# Tuning a nanobody against bacterial anthranilate synthase

How do you hold on to a surface made of polar helix side chains, a few aromatic rings and loops with exposed backbone? Water already solvates the polar groups well, so a binder has to replace the hydrogen bonds it displaces while fitting around the nonpolar parts. That was the problem posed by this site on bacterial anthranilate synthase, an enzyme of tryptophan biosynthesis.

Target sequence: MRKSMTTLYLLDNIDSFTYNLVDEFAQLGYALKLYRNTVPADYIYQKMQQETGPVLLVLSPGPGAPANAGSMPELLRLAAGHYPVLGICLGHQAITEHYGGSVGRAGETVHGKTANITLQKHSVFAGLPNPFPVARYHSLMATELPNALTCIAADRHIPMAIIHEQQRMLGFQFHPESILTTLGKPLLEQSIRYLLRSDA

Starting nanobody (VHH): QVQLQESGGGLVQAGGSLRLSCAASGSLRGISSMTWYRQAPGKQREWVATMTNDGETYYASSVEGRFTLSRDNAKNTVYLQMNSLKPEDTAVYYCNLRGIVRLYWGQGTQVTVSS

Predicted starting complex, target first:
Amino acid sequence: MRKSMTTLYLLDNIDSFTYNLVDEFAQLGYALKLYRNTVPADYIYQKMQQETGPVLLVLSPGPGAPANAGSMPELLRLAAGHYPVLGICLGHQAITEHYGGSVGRAGETVHGKTANITLQKHSVFAGLPNPFPVARYHSLMATELPNALTCIAADRHIPMAIIHEQQRMLGFQFHPESILTTLGKPLLEQSIRYLLRSDA
Amino acid sequence: QVQLQESGGGLVQAGGSLRLSCAASGSLRGISSMTWYRQAPGKQREWVATMTNDGETYYASSVEGRFTLSRDNAKNTVYLQMNSLKPEDTAVYYCNLRGIVRLYWGQGTQVTVSS
């Protein structure tokens, strides 16, 4: 019993499409534990500490602003620097705010539209087309990125992917779990492998 | 590379005490917490207690009030003081260091509590 399976902890921000993420992670073969953002952050964090194998925290999409998304801001604060984190849509925005950036209106609400985003060179995107087609479902965006975060993909002026290399934080403003993001599964797989890569 | 050595296990009568030590060597850059787990024969490894690098401690409900974590930063050593021991505490106790992704395990130290 020495080989431990990686466990993904998915914080559900009461998102209508959470089961798309659940399904994608199950297809990739990861163990998954799901908690709604109404569960206290300390409780979830303690469960993460109990795992005997690697842990990745995933912050789901959800309504409203990241500061008001239940236990998400506190859980992110506890986890940052201790666990790798993947943030999707609202979760991407939470990572932006955690490092001192700003989140504001995107100028229009986007409901299920596709966009082609420009990718920077990064192993997360290895072998993927550039520009990369994605689904967008958001009314908020990162309006100011802090120096600690690097933008690795954009749609014109809108940051679409952000990363903190040392603390293993990765955010996507778009929805890789959407059927409209046709190459989302390989992107998610590469993202998880990047976040869980061993350091020498 | 990080290496861990547990010590302090042994045989003790119920109601007695032991202090376990986990000494770490090598580079500790990037290490976020030190955790004790235990495993009884035929059972899954269970979490006992965690100390984060900022000194906060967390305990399993089965040991809270009886077990206490402490550390000596000069020696890179975390201690688990185990009081009021019960036969149910009999297990191999493992020390674990957790970085952001990588985990390091000691080889374990046997604790046996006789009734």
């Amino acid at each position: 019993m020495r080989k431990s399976m990686t466990t993904l902890y998915l914080l559900d921000n009461i998102d209508s499409f959470t089961y798309n993420l659940v399904d994608e992670f199950a297809q990739l073969g990861y163990a998954l534990k799901l908690y709604r953002n109404t569960v206290p952050a300390d409780y979830i964090y303690q469960k993460m500490q109990q795992e005997t194998g690697p842990v990745l925290l995933v912050l789901s999409p959800g309504p409203g602003a990241p500061a008001n998304a239940g236990s998400m801001p506190e859980l992110l604060r506890l986890a940052a620097g201790h666990y790798p984190v993947l943030g999707i849509c609202l979760g991407h925005q939470a990572i932006t705010e955690h490092y001192g950036g700003s989140v504001g209106r995107a100028g229009e609400t986007v409901h299920g539209k596709t966009a082609n985003i420009t990718l920077q060179k990064h192993s997360v995107f290895a072998g993927l087309p550039n520009p990369f087609p994605v689904a967008r479902y958001h009314s908020l965006m990162a309006t100011e990125l802090p120096n600690a975060l690097t933008c690795i993909a954009a749609d014109r002026h809108i940051p679409m992917a952000i990363i903190h290399e040392q603390q293993r934080m990765l955010g996507f403003q778009f929805h890789p779990e959407s059927i409209l993001t046709t190459l989302g599964k390989p992107l998610l797989e590469q993202s998880i492998r990047y976040l869980l890569r061993s350091d020498a | 590379q990080v290496q861990l050595q547990e010590s302090g296990g042994g045989l003790v009568q119920a109601g007695g005490s032991l202090r376990l030590s986990c000494a770490a060597s090598g580079s500790l850059r990037g290490i976020s917490s030190m955790t004790w787990y235990r495993q009884a024969p035929g059972k899954q490894r269970e979490w006992v207690a965690t100390m984060t690098n900022d000194g906060e401690t967390y305990y399993a409900s089965s040991v809270e009030g009886r077990f206490t974590l402490s550390r000596d930063n000069a020696k890179n050593t975390v201690y688990l003081q185990m009081n009021s021991l019960k036969p149910e505490d009999t297990a191999v106790y493992y020390c674990n260091l957790r970085g952001i992704v990588r985990l390091y395990w000691g080889q374990g130290t046997q604790v046996t509590v006789s009734s």

All structures and binding effects here were inferred by computation, and none was observed in an experiment. Numbering runs sequentially along each chain, with no antibody scheme. A script chose the swaps, always in the binder and always on the running best.

## 1. R98D

R98D seemed to diminish predicted affinity severely. The binder's Arg98, in CDR3, had hydrogen-bonded to the backbone of target Glu51 and Gly53 and rested against Tyr83. With aspartate, the model could not place the binder reliably. A short carboxylate cannot donate hydrogen bonds to backbone carbonyls as arginine does, which probably explains the loss. The starting design stayed in front.

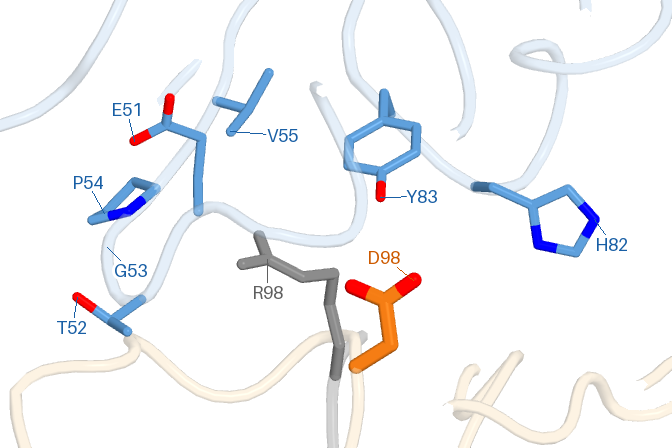
R98D laid onto the earlier pose, with the old side chain gray, the new one orange and target residues, including Glu51, Gly53 and Tyr83, blue. In every panel, a dashed line is a polar contact in that particular model; the discussion ignores those that don't recur across predictions.

## 2. T52R + E56K

Predicted affinity following T52R + E56K, with the running best as reference, increased. In CDR2, the binder's Thr52 had only grazed target Tyr45 and Gln49. Arginine lay against Tyr45 and His82 and hydrogen-bonded to both, as well as to the Leu78 backbone. Binder position 56 made no lasting contact as either residue, while framework Arg45 picked up target Thr52. Arginine's reach was the likelier cause, though the pair could not establish that. Both swaps were carried forward.

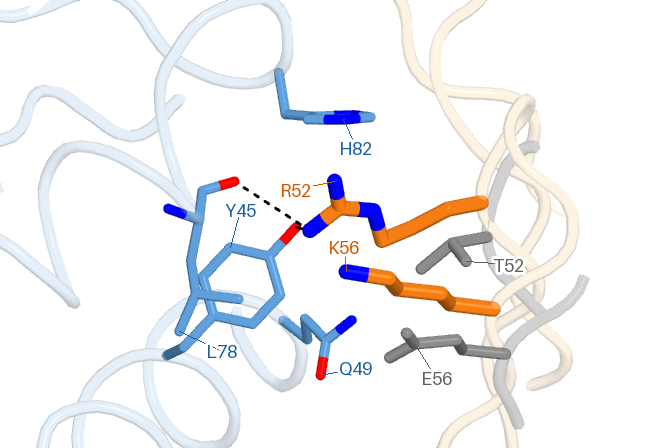
T52R + E56K, shown with target Tyr45, Gln49, Leu78 and His82.

## 3. R102S

Within the binder, the R102S change increased computed affinity for the target. Arg102 in CDR3 had leaned on target Ser198, whereas serine found no steady partner, so the contacts did not explain the gain. A smaller residue may have relieved crowding beside the target's C-terminal tail. Ser102 joined the running best.

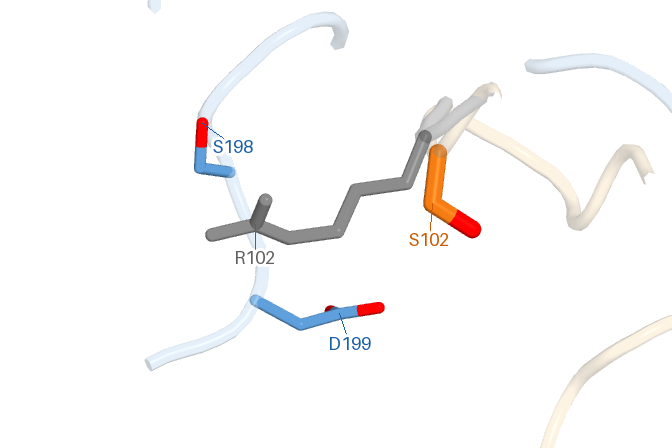
R102S beside target Ser198 and Asp199.

## 4. Y58F + L103Q

With Y58F + L103Q, modelled binding held about steady. Phe58 in CDR2 kept tyrosine's contacts with target Tyr45 and Gln49, suggesting that the hydroxyl was dispensable. In CDR3, Gln103 traded leucine's packing against target Gly53 and Pro54 for hydrogen bonds to the Thr52 and Gly53 backbone, while binder Arg98 lost its own bond to Gly53. The new bonds may merely have offset the losses. Neither swap was kept.

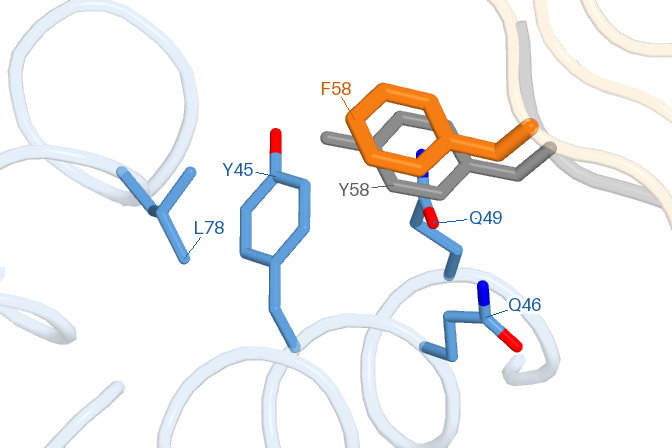
Y58F with target Tyr45, Gln46, Gln49 and Leu78.

## 5. R52N + Y58D

R52N + Y58D yielded a binder predicted to grip the target far less firmly than the running best. The binder's Asn52 still touched target His82 but lacked arginine's hydrogen bonds. Asp58 only brushed target Gln46 and Gln49, where tyrosine had lain against Tyr45 and Gln49. Both shorter side chains gave up contacts, so the blame could not be divided, and both were dropped.

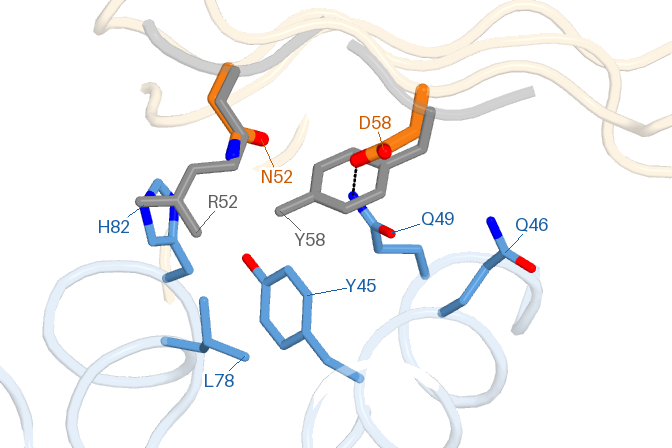
R52N + Y58D facing target Tyr45, Gln49, Leu78 and His82.

## 6. T50I

T50I seemed to diminish predicted affinity. The binder's Thr50 in CDR2 had hardly met target Gln49, and isoleucine pressed against both Gln49 and Gln50. The neighbors shifted, though. Binder Arg52 lost its hydrogen bond to target Tyr45 and paired with Asp42, Ser32 lost its bond to target His82, and Tyr37 moved a backbone contact from target Gln49 to Gln50. The extra bulk apparently disturbed a better arrangement, so threonine stayed.

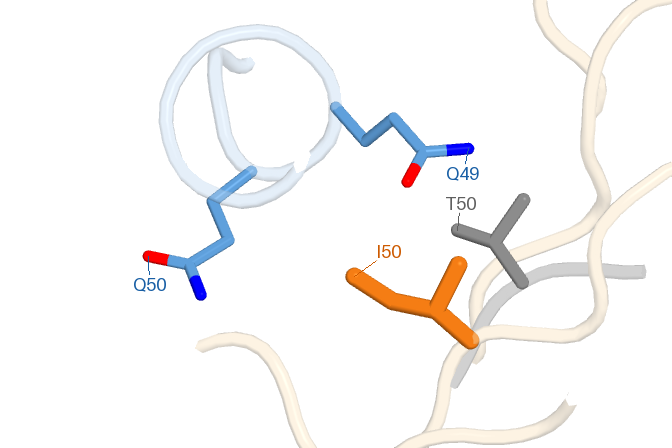
T50I next to target Gln49 and Gln50.

## 7. R29S + L103Q

Following R29S + L103Q, computed affinity was roughly maintained relative to the running best. Binder position 29, in CDR1, had no persistent target contact before or after. Gln103 again exchanged leucine's packing for hydrogen bonding, here to the target's Thr52 backbone, and binder Lys56 gained a salt bridge to target Asp42. The added polar contacts brought no evident net benefit, and the candidate was set aside.

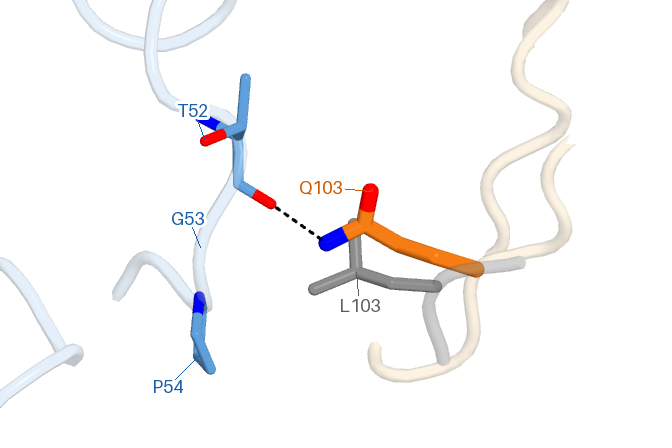
L103Q alongside target Thr52, Gly53 and Pro54.

## 8. R52T

Within the binder, the R52T change decreased predicted affinity. Threonine touched target His82 but lost the hydrogen bonds to Tyr45, His82 and the Leu78 backbone. Because binder Lys56 remained, this reversal isolated the arginine's contribution and supported its role in candidate 2. Arg52 was retained.

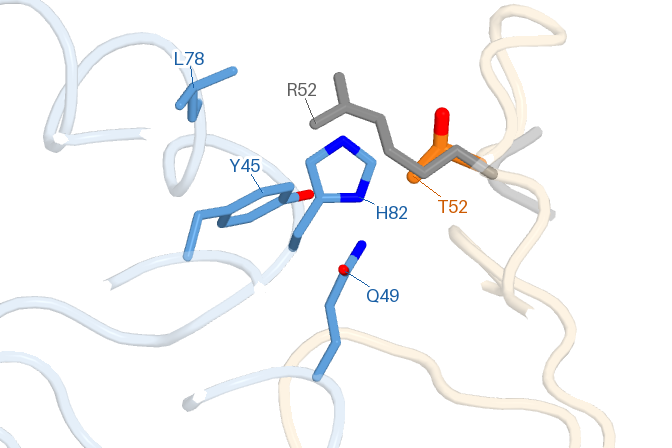
R52T with target Tyr45, Gln49, Leu78 and His82.

## 9. R98N + L103K

With R98N + L103K, modelled binding weakened sharply. The binder's Asn98 made no sustained contact, forfeiting arginine's hold on target Tyr83 and the Glu51 and Gly53 backbone. Lys103 lay against target Thr52 and Gly53 and left Pro54. Candidate 1 made position 98 the main suspect, with even a neutral amide apparently too short, but lysine could have contributed. Both swaps were discarded.

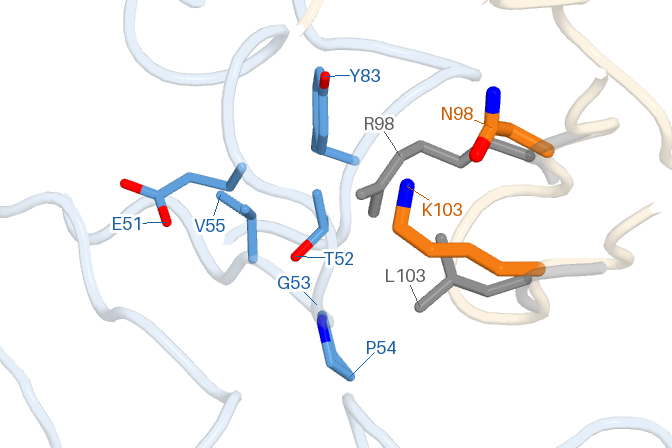
R98N + L103K near target Glu51, Thr52, Gly53, Pro54 and Tyr83.

## 10. I100G + L103F

I100G + L103F yielded a binder expected to grip much less firmly than the running best, and no dependable binding geometry emerged. Ile100 in CDR3 had nestled among target Gly81, His82, Tyr83, Pro84, Gln167 and Arg168. Glycine would leave that space empty and loosen the loop, while phenylalanine might crowd target Gly53 and Pro54, where Leu103 had sat. Either could have done harm, and neither was kept.

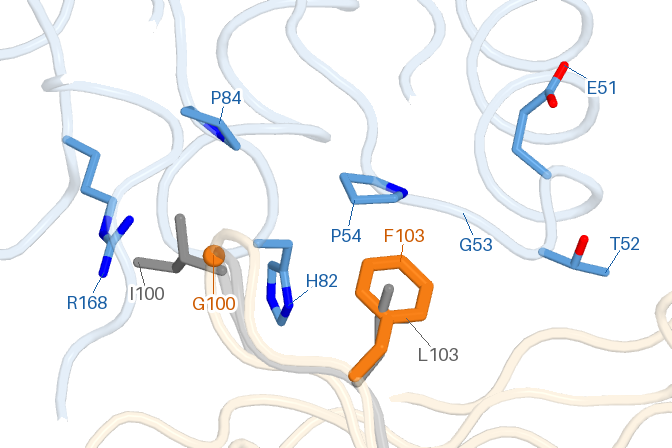
I100G + L103F with target Gly53, Pro54, His82, Pro84 and Arg168.

## 11. I100F

I100F seemed to leave predicted affinity about intact. The ring contacted the same target residues as isoleucine, so this spot apparently accepted either hydrophobic shape. The binder's backbone at positions 100 to 102 and its Ser102 side chain gained hydrogen bonds to target Asp199, while Val101 lost touch with target Arg168. With no clear net gain, Ile100 stayed.

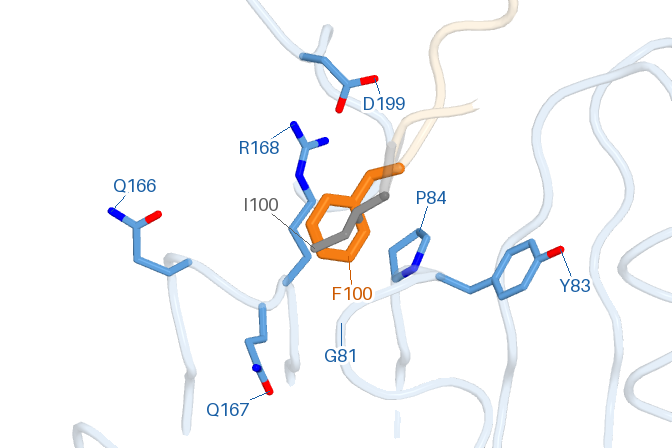
I100F among target Gly81, Tyr83, Pro84, Gln167, Arg168 and Asp199.

## 12. Y58V

Predicted affinity following Y58V fell steeply against the running best. Valine touched target Gln46 and lost the ring's contacts with Tyr45 and Gln49. Much as with T50I, binder Arg52 left target Tyr45 for Asp42, Ser32 lost its bond to target His82, and Tyr37 switched backbone partners. A new bond from binder Asn53 to target Tyr45 did not compensate. Since phenylalanine had been tolerated, a broad aromatic face probably mattered more than hydrophobicity alone. Tyr58 remained.

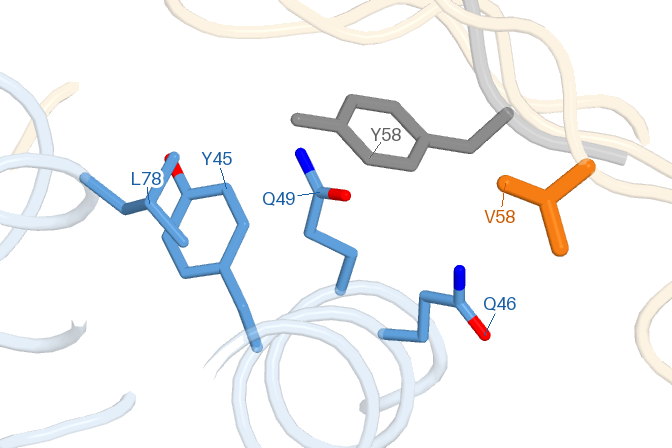
Y58V opposite target Tyr45, Gln46, Gln49 and Leu78.

## 13. R52W

Within the binder, the R52W change greatly decreased computed affinity. Tryptophan spread across target Tyr45, Gln49, His82 and Tyr83 but reproduced none of arginine's hydrogen bonds. Together with the threonine and asparagine results, this suggested that the position needed a long, flexible hydrogen-bond donor, and that bulk was no substitute. The running best was unchanged.

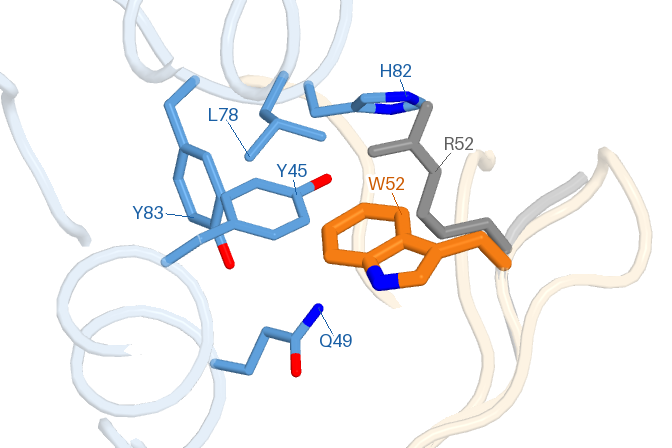
R52W against target Tyr45, Gln49, Leu78, His82 and Tyr83.

## 14. G99R

With G99R, predicted binding improved. Gly99 in CDR3 had only skimmed target His82. Arginine lay along target Asp199 and hydrogen-bonded to its backbone, and the binder's backbone at positions 100 to 102 also bonded to Asp199. Binder Ser32 gave up its bond to target His82, and Val101 its contact with Arg168. Similar loop bonds had brought no net gain with I100F, so arginine's own contact, or a stiffer loop without glycine, may have made the difference. This became the running best.

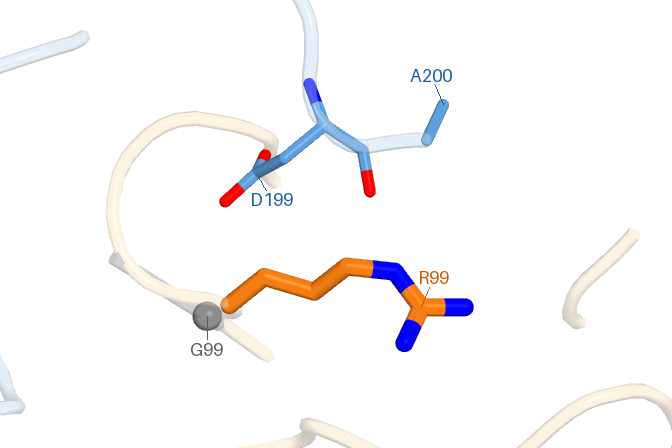
G99R beside target Asp199 and Ala200.

## 15. R98D

R98D, now made alongside Arg99, yielded a binder predicted to grip far less firmly than the running best. Binder Arg98 had still been bonding to the target's Gly53 backbone and resting against Tyr83, and aspartate again left the docking uncertain. The neighboring arginine evidently could not cover for it, so Arg98 stayed.

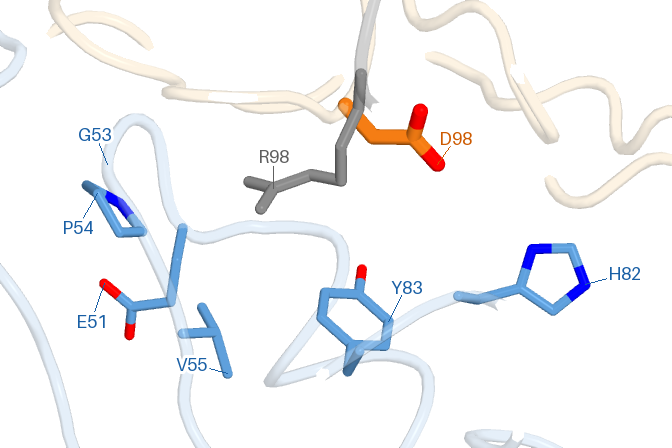
R98D laid onto the earlier pose, with target Glu51, Gly53, His82 and Tyr83.

## 16. R99H + L103M

R99H + L103M seemed to diminish predicted affinity greatly. The binder's His99 still touched and hydrogen-bonded to target Asp199, but the backbone of Ile100 and Val101 no longer bonded to it. Met103 contacted target Thr52 and Gly53 in place of Gly53 and Pro54, and binder Arg98 lost its bond to Gly53. Binder Arg52 gained packing against target Tyr45, but CDR3 appeared less well seated. Neither swap could be singled out, and both were rejected.

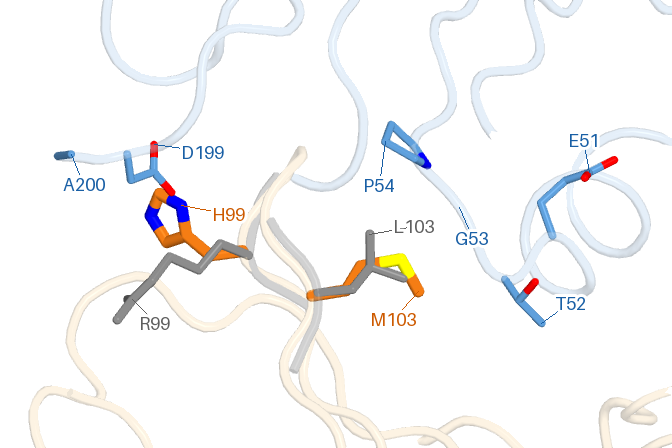
R99H + L103M with target Thr52, Gly53, Pro54, Asp199 and Ala200.

## The overall best

Candidate 14 came out on top, carrying T52R + E56K + G99R + R102S. It was predicted to bind far better than the starting design, with a confidently modelled interface.

Final sequence: QVQLQESGGGLVQAGGSLRLSCAASGSLRGISSMTWYRQAPGKQREWVATMRNDGKTYYASSVEGRFTLSRDNAKNTVYLQMNSLKPEDTAVYYCNLRRIVSLYWGQGTQVTVSS

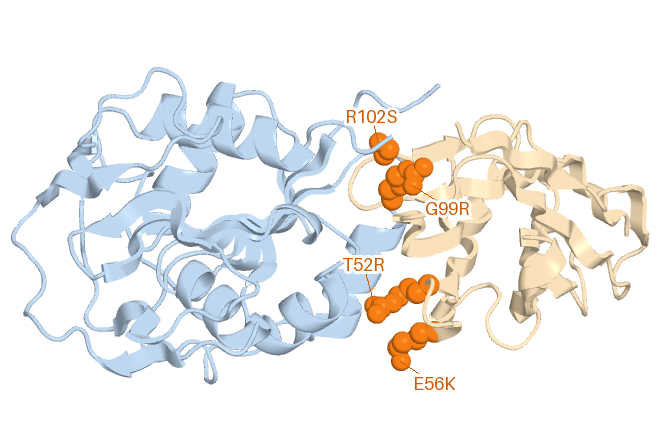
The whole final complex, with the target pale blue, the binder pale orange and side chains that differ from the start as orange spheres.

## What this target wants from a binder

The predictions favored arginine at three binder positions: 52 for target Tyr45, His82 and the Leu78 backbone, 98 for Tyr83 and the Gly53 backbone, and 99 for Asp199. They also favored an aromatic ring at 58 against target Tyr45 and Gln49, a substantial hydrophobic residue at 100 beside target Tyr83 and Pro84, and serine over arginine at 102. In the final model, that serine hydrogen-bonded to target Asp199 and Ala200.

Binder position 103 appeared to accept leucine or glutamine, and Lys56 was never tested alone. Framework Tyr37, Arg45, Trp47 and Trp105 also contacted the target but were never varied.

The predictions argued against aspartate at 98, short side chains or tryptophan at 52, losing the ring at 58, and isoleucine at 50. Glycine at 100 looked risky too, though it was tried only in a pair. Extra contacts were not enough by themselves, and the favored designs kept the long hydrogen-bond donors and the packing around them in place.